The target is a helix-turn-helix protein from an unclassified Amycolatopsis: MEVELSNVIGAHIKVKRTAAGLNLPQLAERSGVAVSTISRIESGAKLPTLPTLLSLDRVLDLELAQLLADLGARSRRNLPEFEEYLRQKYGMPEEAIADIAAYFHKEATDN

The starting minibinder has 63 residues: MSELEKELEKAEKSLKKLIKKVKNYIKKRGASKEEIEEVVEIMKILYYAALGKSSPFKKYLSQ

A model of the two together, with the target as the first chain:
């Protein structure tokens, strides 16, 4: 599931780049992101950082807010499973689990 | 720099601190280099998922 998100983001970027009529070197030049980084992102081999996504968005108009909102809806169920994985495999204390949960809940809801 | 970019940079900085704490903990519990990398990737994916639903990002969407 985690690898699936990297593939979704990468495919989206490739679609937008191709629609803009740009090859990888052209996108790299305009965005300031290295060609190898763009290539690995598009193939799903690398999950981009937010600064990298914003740099690409400036050139391609990725509709980034909608893309991330859609990914949020898909991936929400993984947080409880990740928490349980950390608890069961590494004996992570409840205080640390709560810090993780609070971080991701705050970023998701902010209500 | 835009207001959204500033908010994203703050949130990403906080994520890096959280990732560092988690890495240190599971390393002490015997996690291999590969296991640590997998956990970090999961945390980054969860971060992107949370961002898509966050109020600052939703506000950006409505513009």

The site is mostly helical. On one side, the binder's first two helices meet the target's aromatic Phe82, Tyr90, Tyr103 and Phe104. On the other, its second and third helices lie against an aliphatic surface that includes target Leu5, Leu50, Leu64 and Leu68. All structures and outcomes here are computed predictions, plausible but not verified by experiment.

## Design 1

Y25F/R29K/K44H is predicted to make the starting binder bind better. Phe25 keeps the old tyrosine's place against target Tyr90 through Pro93, and Lys29 still rests on target Tyr90, though both positions give up hydrogen bonds to the target backbone. His44 settles against target Leu47, which the lysine only grazed. Those hydrogen bonds seem dispensable, but no single change can take the credit. This becomes the current lead.

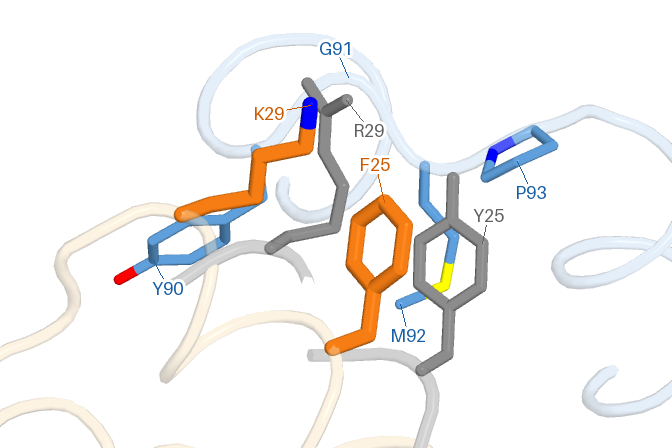
Y25F/R29K beside target Tyr90, Gly91, Met92 and Pro93, with old side chains in gray, new ones in orange and target residues in blue. Throughout, dashed lines are the polar contacts of just the one model drawn; the description keeps to bonds found in a majority of the models.

## Design 2

Versus the current lead, I26W/L46I is probably a far weaker binder. In the lead, Ile26 touches target Tyr90, and Leu46 sits among target Asn78, Leu79, Phe82 and Phe104. The variant cannot be placed reliably, so there are no new contacts to read. Tryptophan may be too bulky, or isoleucine's branch near the backbone may fit the pocket poorly.

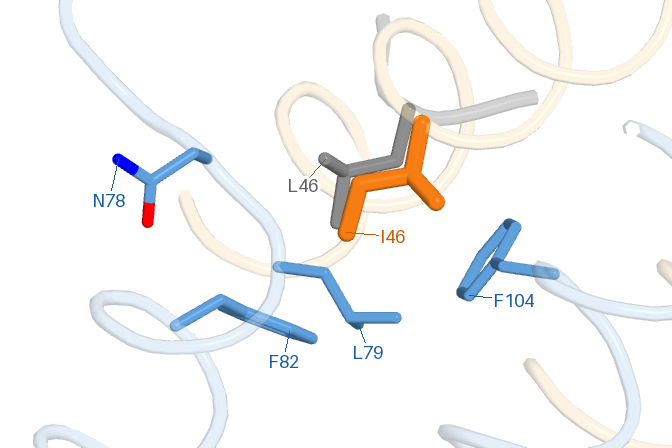
L46I, laid onto the earlier design's pose, with target Asn78, Leu79, Phe82 and Phe104.

## Design 3

The predicted effect of E38D/S54K on binding is unfavorable. Lys54, in a binder loop, gains a salt bridge to target Glu107, while the shorter Asp38 loses a marginal contact with target Arg77. Elsewhere the binder loses packing against target Leu50, Leu54 and Tyr103, which the new charge pair apparently cannot repay.

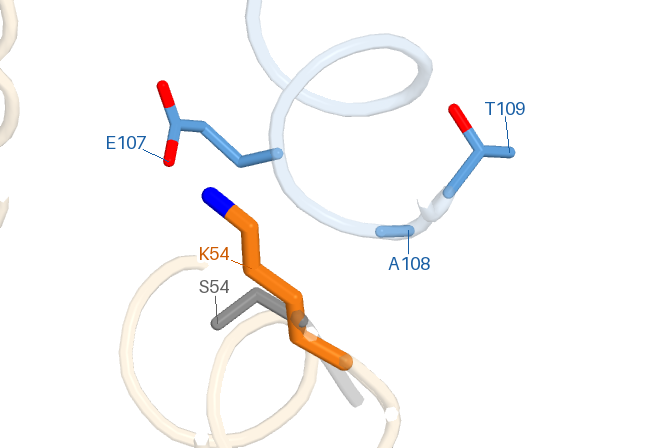
S54K near target Glu107, Ala108 and Thr109.

## Design 4

With E9Y/I26L, the binder is expected to bind about as strongly as the current lead. Tyr9 spreads over target Leu50, Pro51 and Leu54, where glutamate only brushed the proline, and Leu26 stays on target Tyr90. However, binder Leu8, Phe25 and Lys29 each lose some packing. Gains and losses may cancel, and neither change is kept.

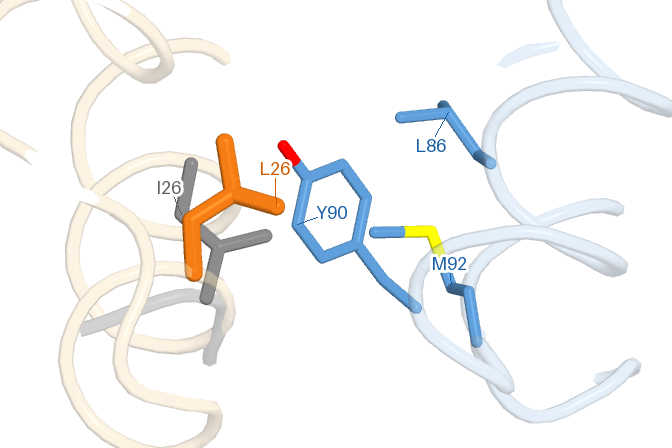
I26L beside target Leu86, Tyr90 and Met92.

## Design 5

K53Y/F57S/K58P makes the modelled binding worse. Tyr53 merely keeps the contact with target Ala108. Ser57 cannot reach target Leu68 as the phenylalanine did, and Pro58 gives up a salt bridge to target Asp110. Proline may also disturb the binder's third helix, where Tyr60 loses its hydrogen bond to target Asp57.

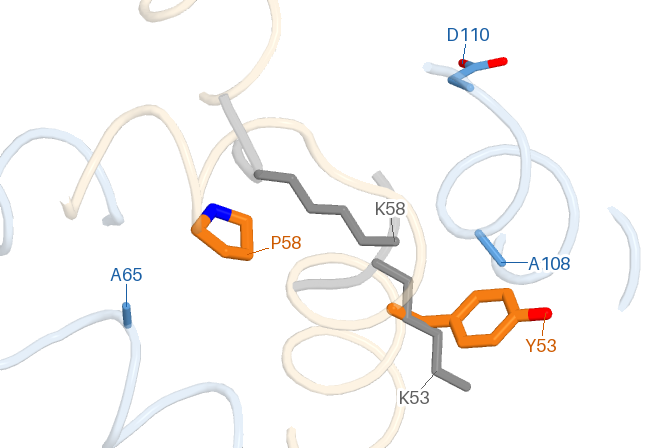
K53Y/K58P with target Ala65, Ala108 and Asp110.

## Design 6

Against the current lead, E9I/I45L is predicted to be the stronger binder. Ile9 gives target Pro51 a nonpolar partner. Leu45 keeps the isoleucine's contact with target Leu5 and also reaches target Leu71 and Ser75, perhaps because it branches farther from the backbone. Both changes are carried forward.

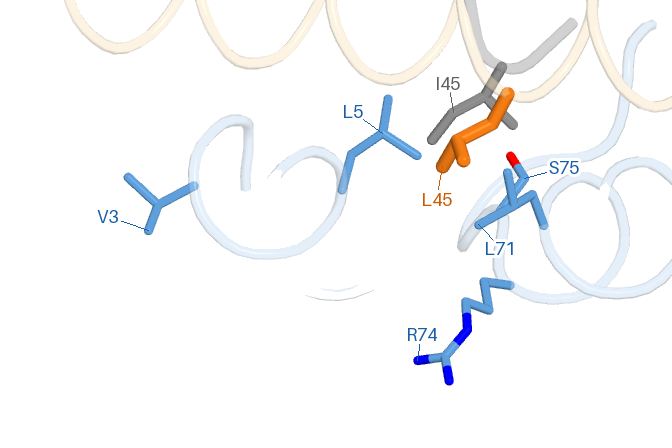
I45L among target Val3, Leu5, Leu71, Arg74 and Ser75.

## Design 7

The computed effect of K16N/E35L/L46M/L61V is strongly unfavorable. Leu35 lies against target Tyr90 but forfeits the salt bridge to target Lys89. Met46 stays in its pocket yet no longer touches target Asn78. Asn16 loses only a faint contact with target Thr49, and Val61 adds target Leu64, so the lost charge pair and the flexible methionine seem the likelier causes.

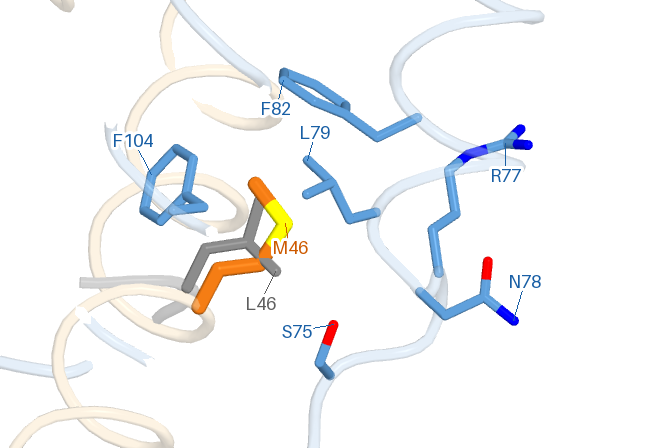
L46M in the pocket around target Asn78, Leu79, Phe82 and Phe104.

## Design 8

If the current lead takes L15A/F57Y, it is expected to bind much less strongly. Ala15 still touches target Tyr103 but falls short of Phe104. Tyr57 loses the phenylalanine's hold on target Leu64, Ala65 and Leu68, possibly because a hydroxyl is costly to bury there. Packing thus suffers on both sides of the site, and binder Glu5 also loses a salt bridge to target Arg58.

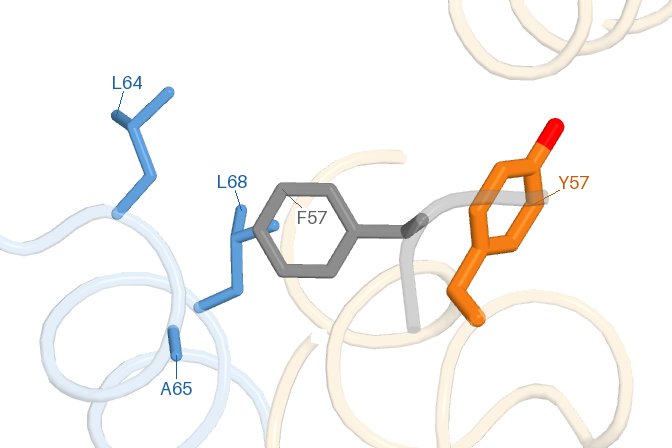
F57Y beside target Leu64, Ala65 and Leu68.

## Design 9

S14R/L46F improves the predicted binding. Arg14 keeps the serine's contact with target Tyr103 and adds a salt bridge to target Glu107. Phe46 retains all the leucine's partners and extends to target Arg77, and a ring plausibly suits a pocket lined by target Phe82 and Phe104. Either change could be responsible, and both join the current lead.

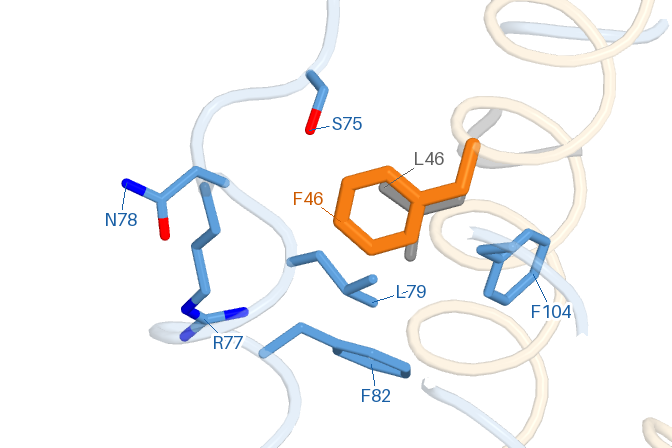
L46F among target Arg77, Asn78, Leu79, Phe82 and Phe104.

## Design 10

Compared with the current lead, K29Y/E38D/S54E is predicted to be far weaker. In the lead, Lys29 rests on target Tyr90, Glu38 lies near target Glu2, and Ser54 skims target Glu107. No dependable bound arrangement emerges for the variant, so repulsion between binder Glu54 and target Glu107 is only a guess at the cause.

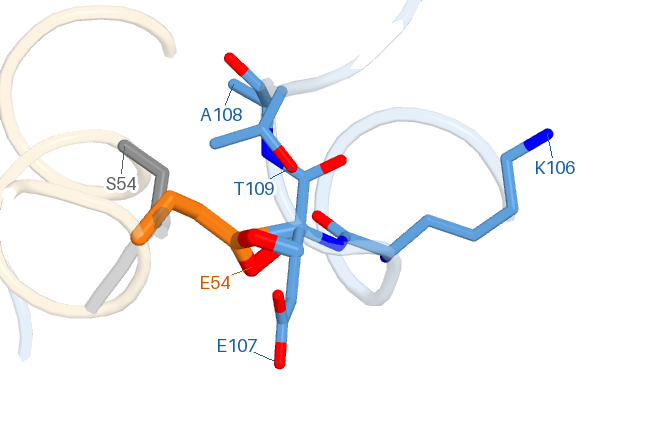
S54E near target Lys106, Glu107, Ala108 and Thr109.

## Design 11

The modelled effect of V39A/V40A/I42T/G52A is favorable. The smaller Ala39 and more polar Thr42 both stay on target Phe82, and Ala40 just grazes target Glu2. Position 39 releases target Leu86, but binder Val22 picks it up along with target Met92, suggesting that the helices resettle. Ala52 puts a methyl against target Leu68 and Ala69, where glycine offered little, and may also steady its helix. All four changes are kept.

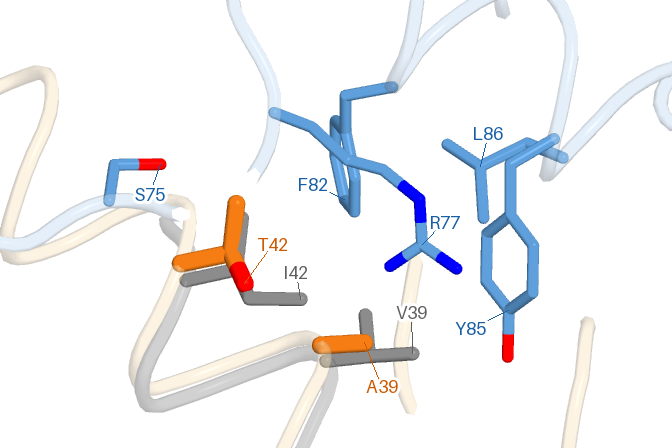
V39A/I42T with target Ser75, Arg77, Phe82, Tyr85 and Leu86.

## Design 12

Given L18M/H44S/A52G/S55T, the binder is expected to bind much less strongly. Met18 keeps target Ile100 and Tyr103 but loses Asp99. Ser44 is too short to replace the histidine against target Leu5 and Leu47, and Gly52 surrenders the packing on target Leu68 and Ala69. Thr55 remains peripheral. Several modest losses probably add up.

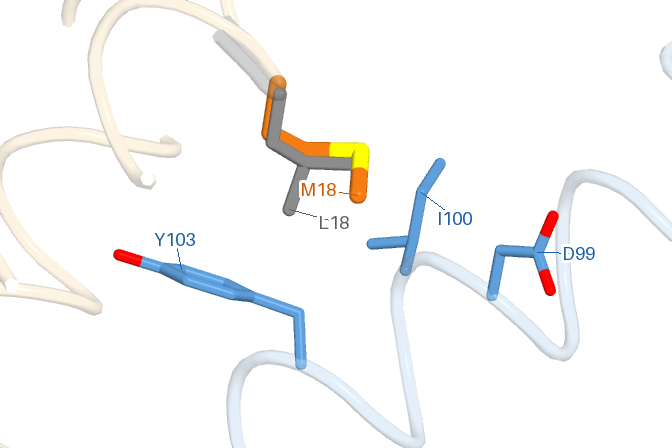
L18M beside target Asp99, Ile100 and Tyr103.

## Design 13

E12R/E38A makes the computed binding far worse. Binder Glu12 lies against target Thr49 and Leu50 and hydrogen bonds to the latter's backbone. Arginine, whose side chain donates hydrogen bonds rather than accepting them, makes only glancing contacts there. Ala38 also removes the salt bridge that Glu38 makes with target Arg76 in the current lead, so either loss could matter.

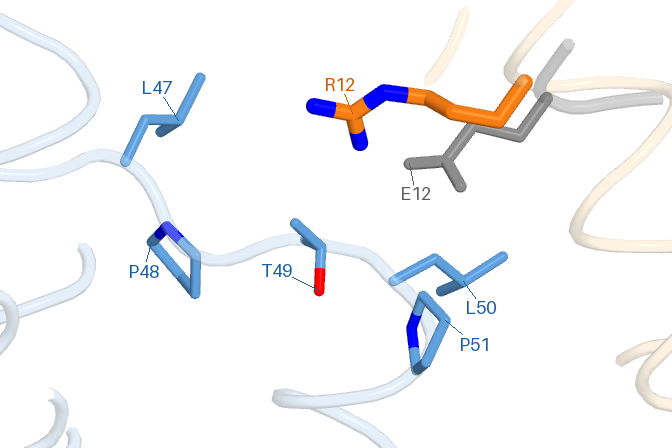
E12R near target Leu47, Pro48, Thr49, Leu50 and Pro51.

## Design 14

Next to the current lead, L18I/A31V/E35T/A52M is probably a much weaker binder. Its position on the target is uncertain, leaving only the old contacts as a guide. Thr35 cannot reproduce the salt bridge to target Lys89, and Ile18 reshapes the side chain facing target Ile100. Val31 and Met52 may crowd places where alanines meet target Tyr90 and Leu68, respectively.

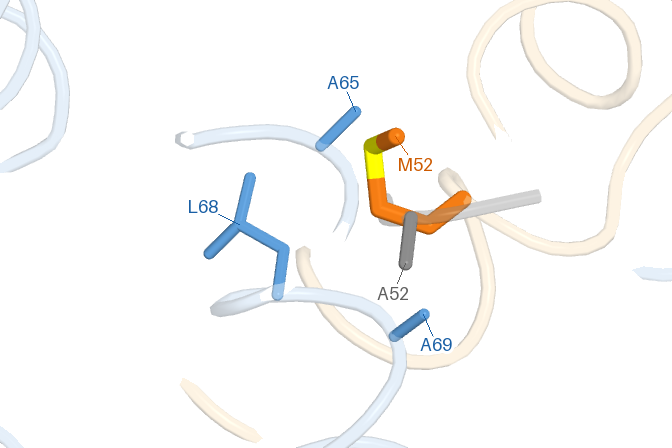
A52M beside target Ala65, Leu68 and Ala69.

## Design 15

The predicted effect of F25L/A31I is strongly unfavorable. In the current lead, Phe25 and Ala31 both touch target Tyr90, with the ring also covering target Gly91 through Pro93. The variant yields no trustworthy complex. Losing the flat ring, crowding the binder's loop with isoleucine, or both could be to blame.

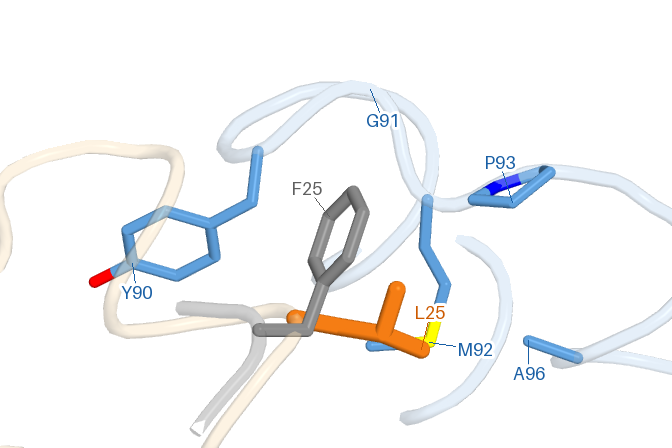
F25L, laid onto the earlier design's pose, with target Tyr90, Gly91, Met92 and Pro93.

## Design 16

If changed by R14I/S54Y, the binder is predicted to bind far less strongly. Ile14 stays against target Tyr103 but cannot pair with target Glu107. Tyr54 gains contact with target Asp110 and Asn111, while binder Phe57 and Tyr60 lose target Leu64 and Leu54, respectively. Touching the end of the target chain seems a poor trade for the salt bridge and the third helix's packing.

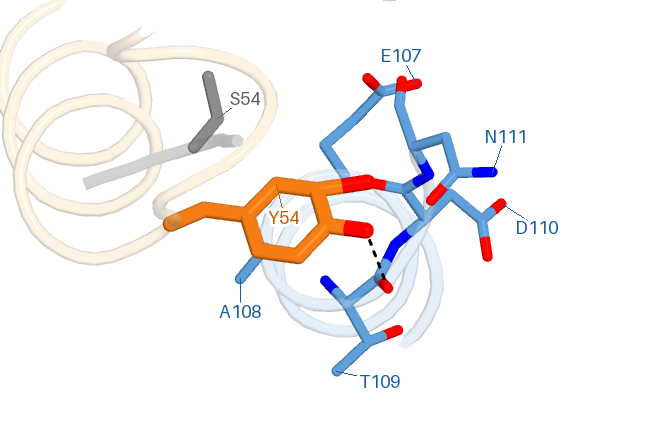
S54Y, with the old binder laid onto the new pose, beside target Glu107 through Asn111.

## Design 17

E12Y/E37W/H44E is expected to make the binder bind worse. Tyr12 covers target Thr49, Leu50 and Pro51 but lacks the glutamate's backbone hydrogen bond. Glu44 brings a charge toward target Leu5 and Leu47 and largely loses contact with them, while Trp37 finds no lasting partner. The added aromatic surface apparently does not compensate, and the current lead stands.

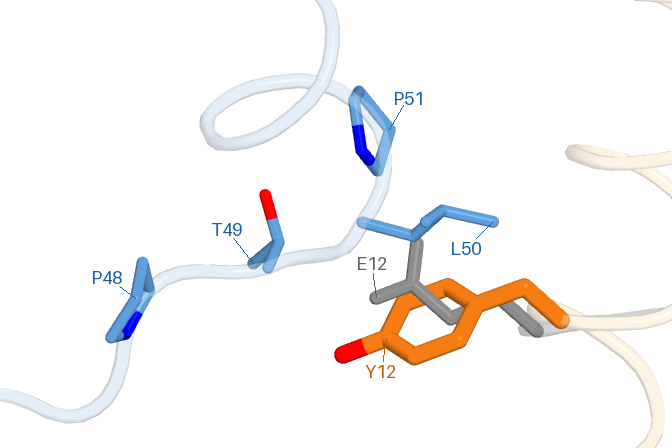
E12Y beside target Pro48, Thr49, Leu50 and Pro51.

## The final binder

The best overall is design 11: MSELEKELIKAEKRLKKLIKKVKNFIKKKGASKEEIEEAAETMHLFYYAALAKSSPFKKYLSQ

It carries E9I/S14R/Y25F/R29K/V39A/V40A/I42T/K44H/I45L/L46F/G52A. It is predicted to bind far better than the starting binder, and its interface is modelled with confidence.

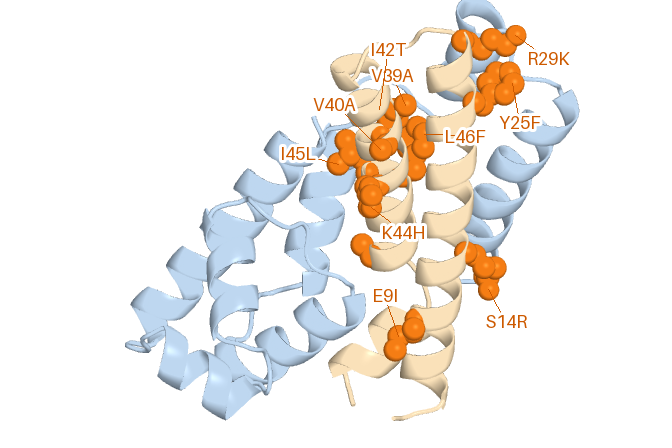
The whole final complex, with the target in pale blue, the binder in pale orange and side chains that differ from the start as orange spheres.

## What this target wants

Because the changes always come in groups, preferences at single positions are inferences. On the target's aromatic side, the predictions favor binder Phe46 in the pocket at target Phe82 and Phe104, a ring at binder position 25 over target Tyr90 through Pro93, and leucines at 15 and 18. On the aliphatic side, they favor binder His44, Leu45 and Phe57, alongside the unchanged Tyr48. Small side chains appear to suit binder positions 31, 39 and 52, with alanine preferred at 52 over both glycine and methionine.

Around this core, the predictions favor specific polar partners: binder Glu12 with the backbone of target Leu50, and binder Arg14, Glu35 and Glu38 with target Glu107, Lys89 and Arg76, respectively. They disfavor designs that trade these pairs for extra packing, shrink binder Leu15, make binder Phe57 more polar, or put large or charged residues in place of binder Ser54.